# A nanobody against the helical face of a DUF448 protein

An arginine projects from a helix of the target, a DUF448 domain-containing protein, and the starting nanobody meets it with a tryptophan, a tyrosine and an asparagine. Every structure and binding outcome here is computed, and none comes from an assay.

Target sequence: MQGVDSGPVQSPEPTPARTCVGCRTRTTKVDLLRVVVDGDEFVADRQGRLTGRGAYLHPNRECFELAVRRKALFRALRVSGQTRLDRLTAMFAAQE

Starting nanobody: EVQLVESGGGLVQAGGSLRLSCVASGIRIDDDWLAWYRQPPGNERDWVATILIWYTSEADSVKGRFTVSRDNAKNTLYLQMNSLEPEDTATYYCWDNRRRIWGQGTLVTVSS

Numbering runs sequentially along each chain, without an antibody scheme. That arginine is target Arg61, and its binder partners are Trp33, Tyr37 and Asn97. The binder's CDR2 reaches from target Val68 and Arg69, across loop residues Arg84 and Leu85, to helical Asp86 and Thr89. Each trial mutates the best binder so far, the incumbent.

## Trial 1: Y55F

Binder Tyr55 hydrogen-bonds to target Arg84, Asp86 and the Leu85 backbone. Introduced into the binder, Y55F gives a severely compromised predicted affinity. No reliable pose emerges. Perhaps a large ring suits this polar edge only when it brings a hydroxyl.

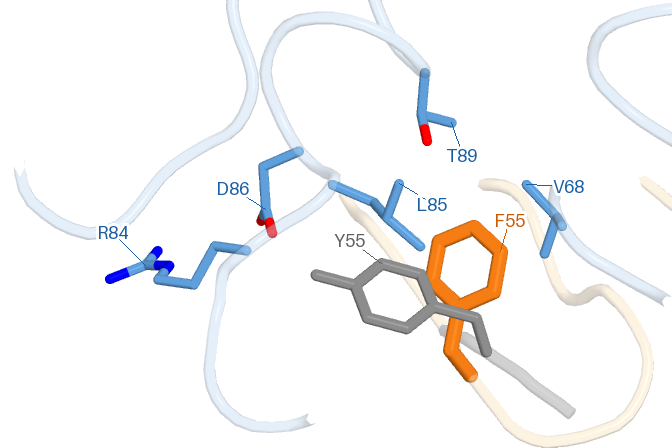
Y55F, with the old side chain gray, the new one orange, and target residues including Arg84, Leu85 and Asp86 blue. Dashes in these pictures mark polar contacts in a single prediction; the text follows the consensus of the predictions, so the two can differ.

## Trial 2: S57K

Binder Ser57, in CDR2, hydrogen-bonds to target Asp86 and rests against Thr89. The expected effect of S57K on affinity is strongly detrimental. The variant finds no convincing placement, suggesting that lysine is too long despite the nearby acid.

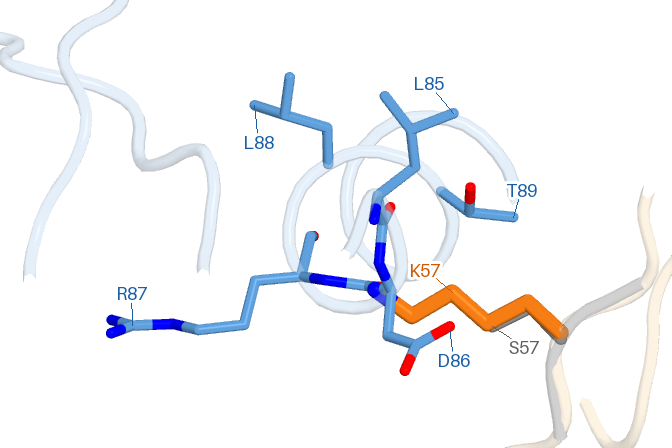
S57K, overlaid on the earlier pose, with target Asp86 and Thr89.

## Trial 3: I53Q and Y55I

In CDR2, Ile53 leans on target Arg69, while binder Tyr55 engages target Arg84 through Asp86. With I53Q and Y55I, modelled binding appears greatly diminished. The complex is uncertain, and lost packing cannot be separated from lost hydrogen bonds.

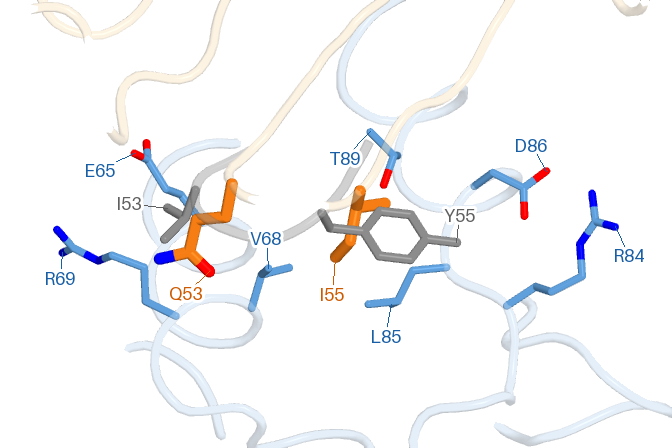
I53Q and Y55I with target Val68, Arg69 and Arg84.

## Trial 4: Y55I and R100K

Binder Tyr55 holds the target's loop, whereas Arg100, in CDR3, only grazes target Glu96. Should the binder carry Y55I and R100K, its affinity is predicted to rise. Both are carried forward.

Binder Ile55 nestles among target Val68, Leu85, Asp86 and Thr89, and binder Lys100 forms a salt bridge with target Glu62. Compact hydrophobic packing can apparently stand in for the tyrosine's hydrogen bonds. The contrast with trial 3 could reflect keeping Ile53, gaining Lys100, or both.

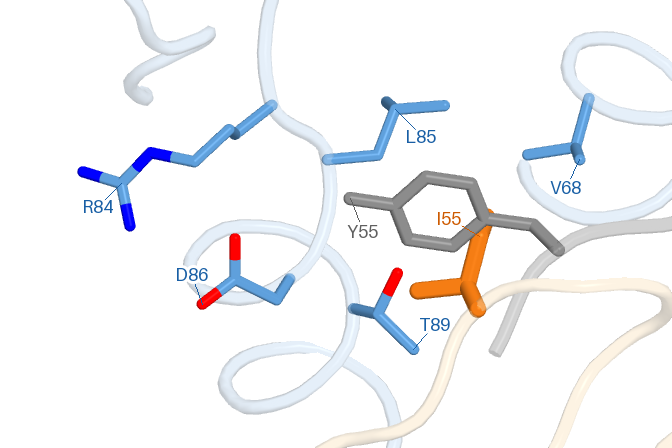
Y55I with target Val68, Leu85, Asp86 and Thr89.

## Trial 5: D31Q and S57D

The backbone of Asp31, in CDR1, hydrogen-bonds to target Arg69, and binder Ser57 now bonds to the backbone of target Asp86. Applied to the incumbent, D31Q with S57D strongly disfavors predicted binding. No dependable pose results. Repulsion from target Asp86 is plausible, though neither mutation is isolated.

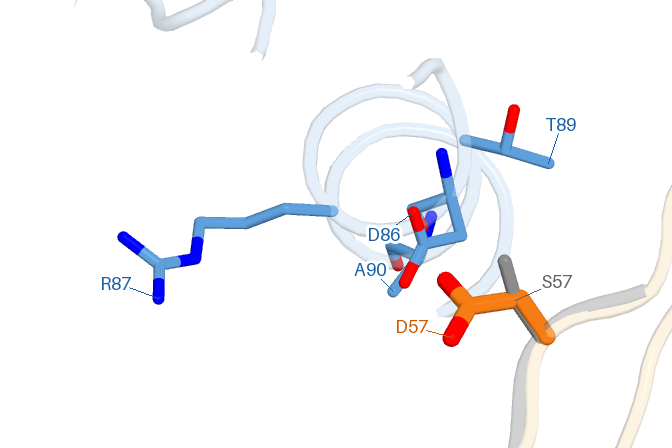
S57D, overlaid on the earlier pose, with target Asp86, Thr89 and Ala90.

## Trial 6: L52I and W54D

In CDR2, Leu52 covers target Phe64, Glu65 and Val68, while binder Trp54 lies against target Val68, Phe74 and Leu85. The L52I, W54D form is predicted to perform better than the incumbent, and replaces it.

Binder Ile52 contacts target Val68 and Arg69, while Asp54 has no lasting partner. Binder Trp47 and Thr50 settle onto target Thr89, and the binder's Thr56 backbone bonds to target Arg84. This reseating may repay the loss of the tryptophan, but neither mutation can take sole credit.

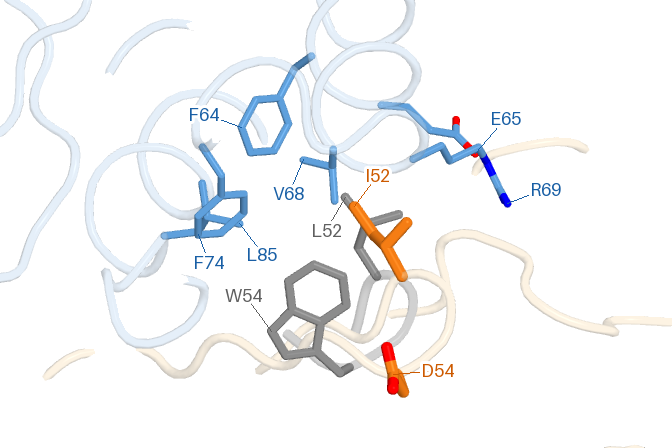
L52I and W54D with target Val68, Arg69, Phe74 and Leu85.

## Trial 7: T50D and S57G

CDR2 residues Thr50 and Ser57 both touch target Thr89, the serine now hydrogen-bonding to it. Introduced together, T50D and S57G give a badly compromised computed affinity. No clear pose remains. Aspartate may bury a charge, while glycine removes a hydroxyl and may loosen the loop.

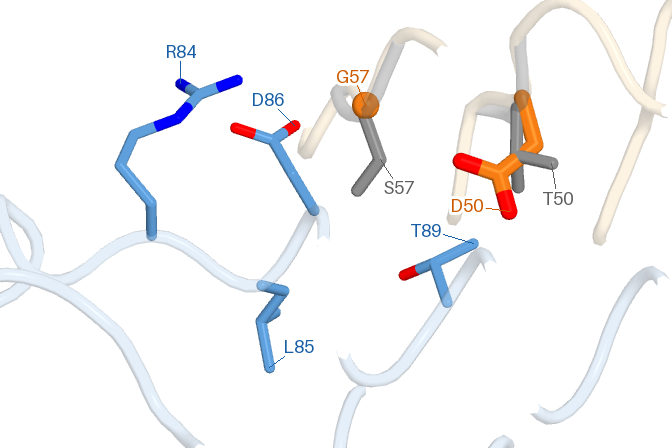
T50D and S57G, overlaid on the earlier pose, with target Asp86 and Thr89.

## Trial 8: E58D and N97D

Glu58, in CDR2, forms a salt bridge with target Arg84 and bonds through its backbone to target Asp86. Asn97, in CDR3, hydrogen-bonds to target Arg61. The expected effect of E58D with N97D on affinity is detrimental.

Binder Asp58 loses steady contact, presumably for lack of reach. Binder Asp97 pairs with target Arg61 but sits near target Glu65, whose like charge may offset the new salt bridge.

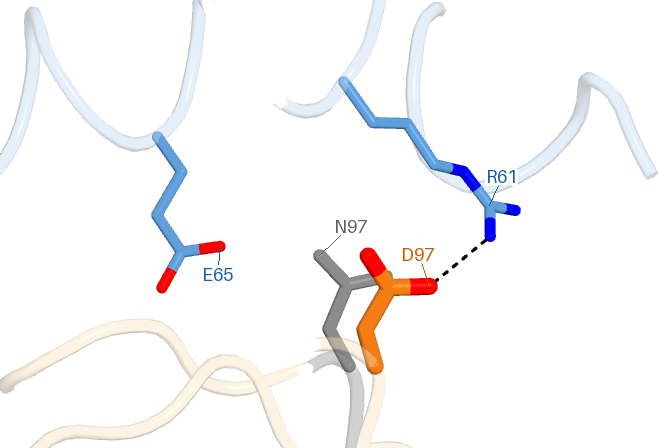
N97D with target Arg61 and Glu65.

## Trial 9: D31V and T50I

Binder Asp31 offers its backbone to target Arg69, and binder Thr50 abuts target Thr89. With D31V and T50I, modelled binding appears sharply diminished. Without a trustworthy pose, crowding at the threonine or a distorted CDR1 remains conjecture.

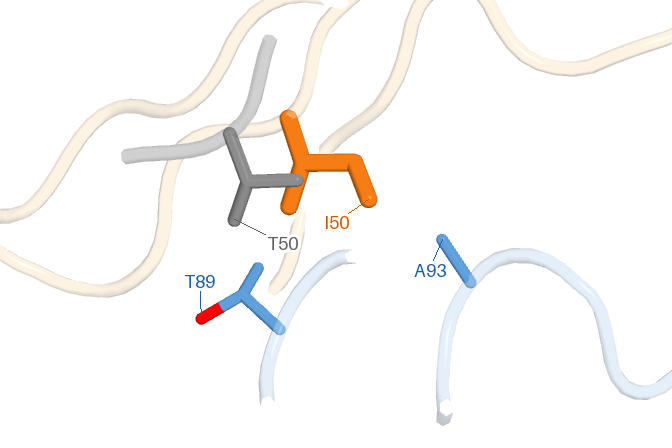
T50I with target Thr89 and Ala93.

## Trial 10: D31T and S57R

Binder Asp31 and Ser57 hydrogen-bond to target Arg69 and Thr89, respectively. Should the binder carry D31T and S57R, its affinity is predicted to fall steeply. Its placement is unresolved. Arginine probably fits no better than lysine, although D31T may contribute.

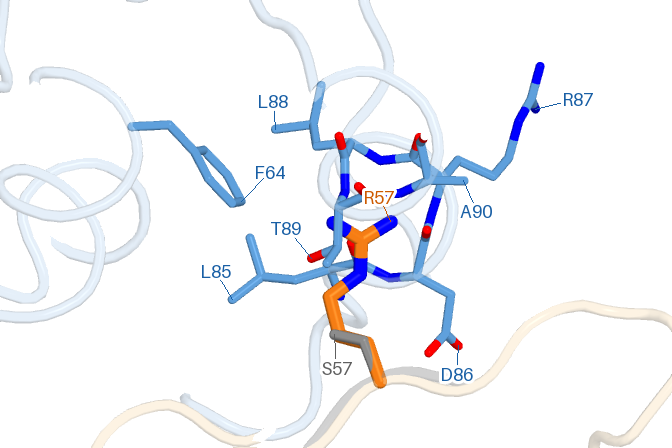
S57R, overlaid on the earlier pose, with target Phe64, Asp86 and Thr89.

## Trial 11: S57F and E58Y

Binder Ser57 sits on target Thr89, and binder Glu58 engages target Arg84 and Asp86. Applied to the incumbent, S57F with E58Y heavily disfavors computed binding. No credible complex forms. The rings may be too bulky, and tyrosine cannot keep the salt bridge.

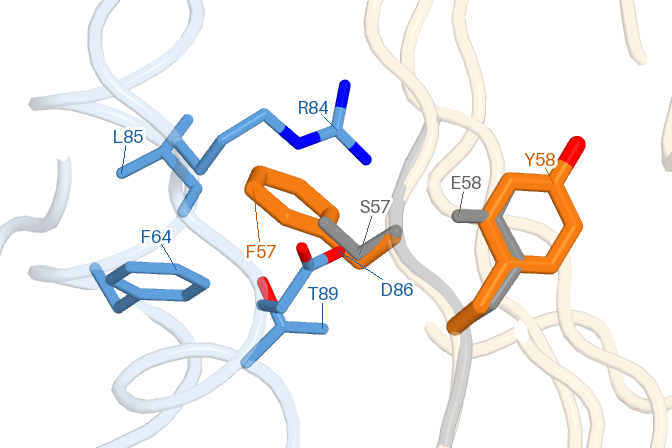
S57F and E58Y, overlaid on the earlier pose, with target Arg84, Asp86 and Thr89.

## Trial 12: D32R

Asp32, in CDR1, just brushes target Arg69. Against the target, the D32R form is predicted to perform worse than the incumbent. The new arginine finds no stable partner, and binder Ile52 loses target Arg69. Reversing a charge near that basic residue may unsettle the neighbouring packing.

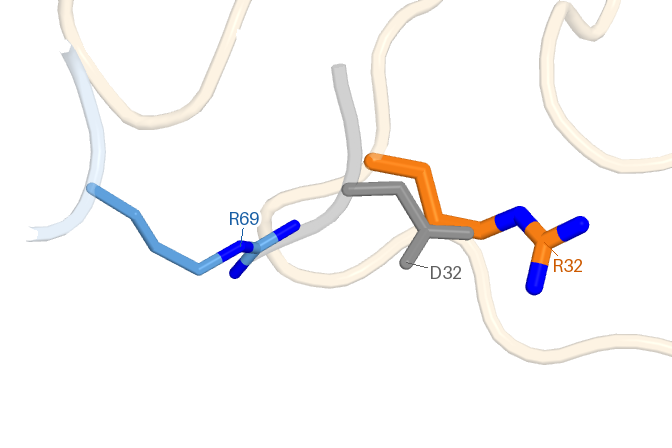
D32R with target Arg69.

## Trial 13: R28T

Arg28, in CDR1, makes no persistent target contact. Introduced into the binder, R28T leaves predicted affinity essentially conserved, and the incumbent stays. Threonine is equally unengaged, as expected outside the interface.

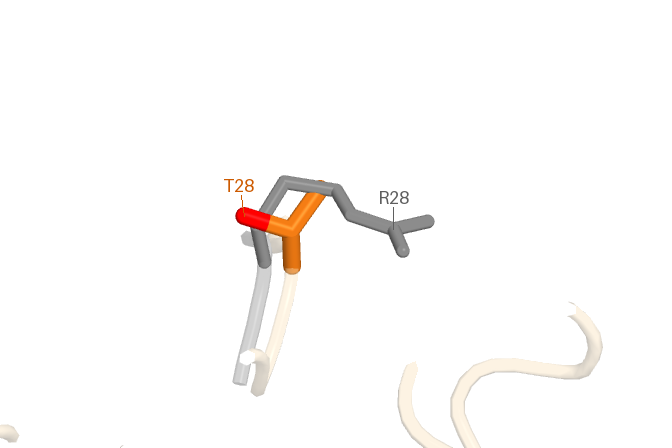
R28T, with no target residue close enough to draw.

## Trial 14: T56I

Thr56, in CDR2, hydrogen-bonds through its backbone to target Arg84. The expected effect of T56I on affinity is beneficial, and the mutation is kept. Isoleucine only skims target Arg84 and Asp86. Binder Glu58 loses both its salt bridge to the former and its like-charge approach to the latter. These contacts do not readily explain the gain.

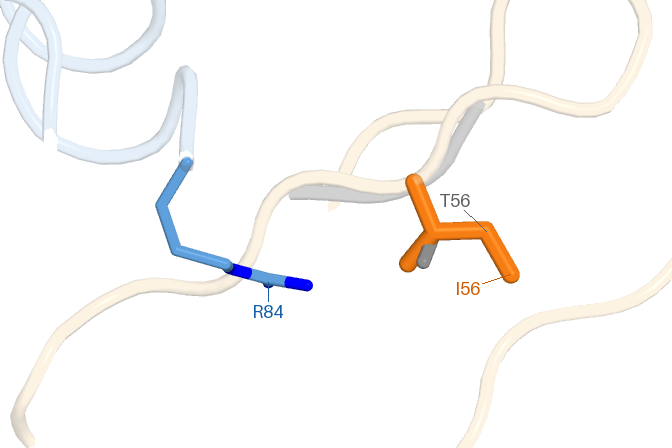
T56I with target Arg84.

## Trial 15: W95F and K100R

In CDR3, Trp95 grazes target Arg61, and binder Lys100 now lies near that same positive charge. With W95F and K100R, modelled binding appears unaffected, so neither is adopted. Binder Phe95 remains marginal, while Arg100 stays near target Arg61 and gains a salt bridge to target Glu96. Losing the hydrogen bond from binder Tyr37 to target Arg61 may cancel that benefit.

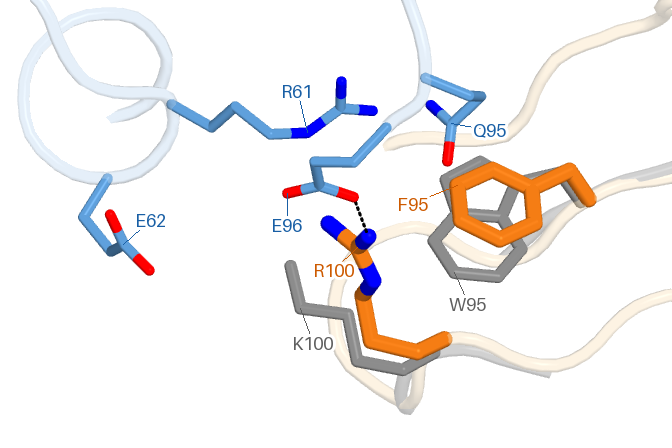
W95F and K100R with target Arg61, Glu62 and Glu96.

## Trial 16: S57T

Binder Ser57 still touches and hydrogen-bonds to target Thr89. Should the binder carry S57T, its affinity is predicted to fall sharply. Threonine contacts target Asp86 and Thr89 without that hydrogen bond, and binder Trp47, Ile52 and Ile55 each lose some packing. Even an added methyl seems enough to shift the interface.

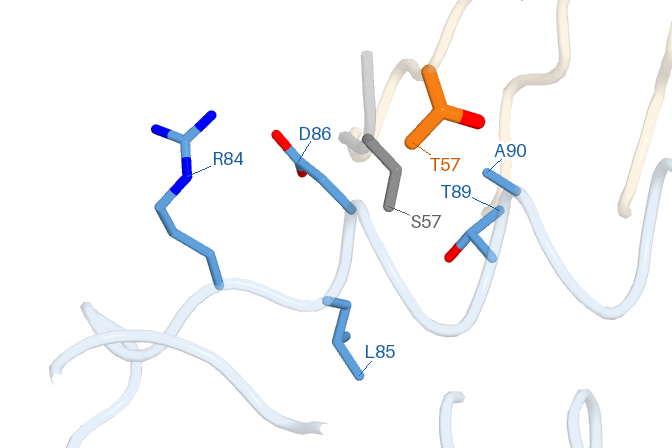
S57T with target Asp86, Thr89 and Ala90.

## The final design: L52I, W54D, Y55I, T56I and R100K

The best design comes from trial 14. It has a confidently modelled interface and is predicted to bind far better than the start.

Final sequence: EVQLVESGGGLVQAGGSLRLSCVASGIRIDDDWLAWYRQPPGNERDWVATIIIDIISEADSVKGRFTVSRDNAKNTLYLQMNSLEPEDTATYYCWDNRRKIWGQGTLVTVSS

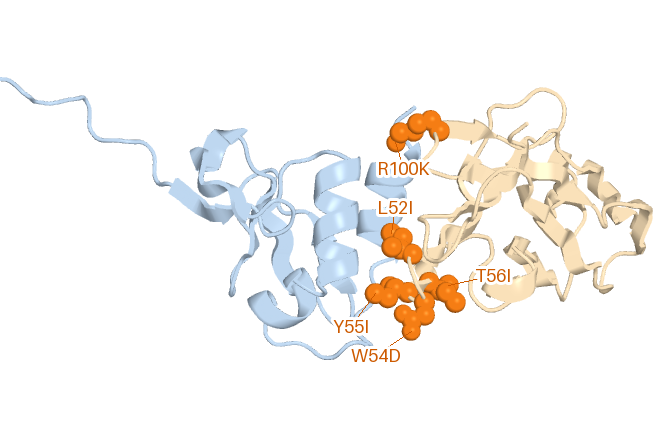
The whole final complex, target pale blue and binder pale orange, with side chains that differ from the start as orange spheres.

## What this target wants

The predictions favor aromatic support on the helices: binder Trp33 against target Arg61, Phe64 and Glu65, and binder Trp47 against target Thr89, Ala90 and Ala93. Binder Tyr37 and Asn97 hydrogen-bond to target Arg61, and binder Lys63 pairs with target Asp86. Apart from Asn97, these positions go untested.

In CDR2, they favor isoleucines at 52, 53 and 55 over target Val68 and Arg69, another at 56, and no obligatory ring at 54. The clearest preference is for small hydroxyl side chains against target Thr89: threonine at binder position 50 and, above all, serine at 57. Lysine or threonine alone at 57 sharply lowers predicted binding, as does every paired change involving either position.

The predictions also argue against arginine at binder position 32 and, less cleanly, against replacing binder Asp31 or putting aspartates at 58 and 97. An extra salt bridge is no guarantee of better computed binding when neighbouring contacts are lost along the way.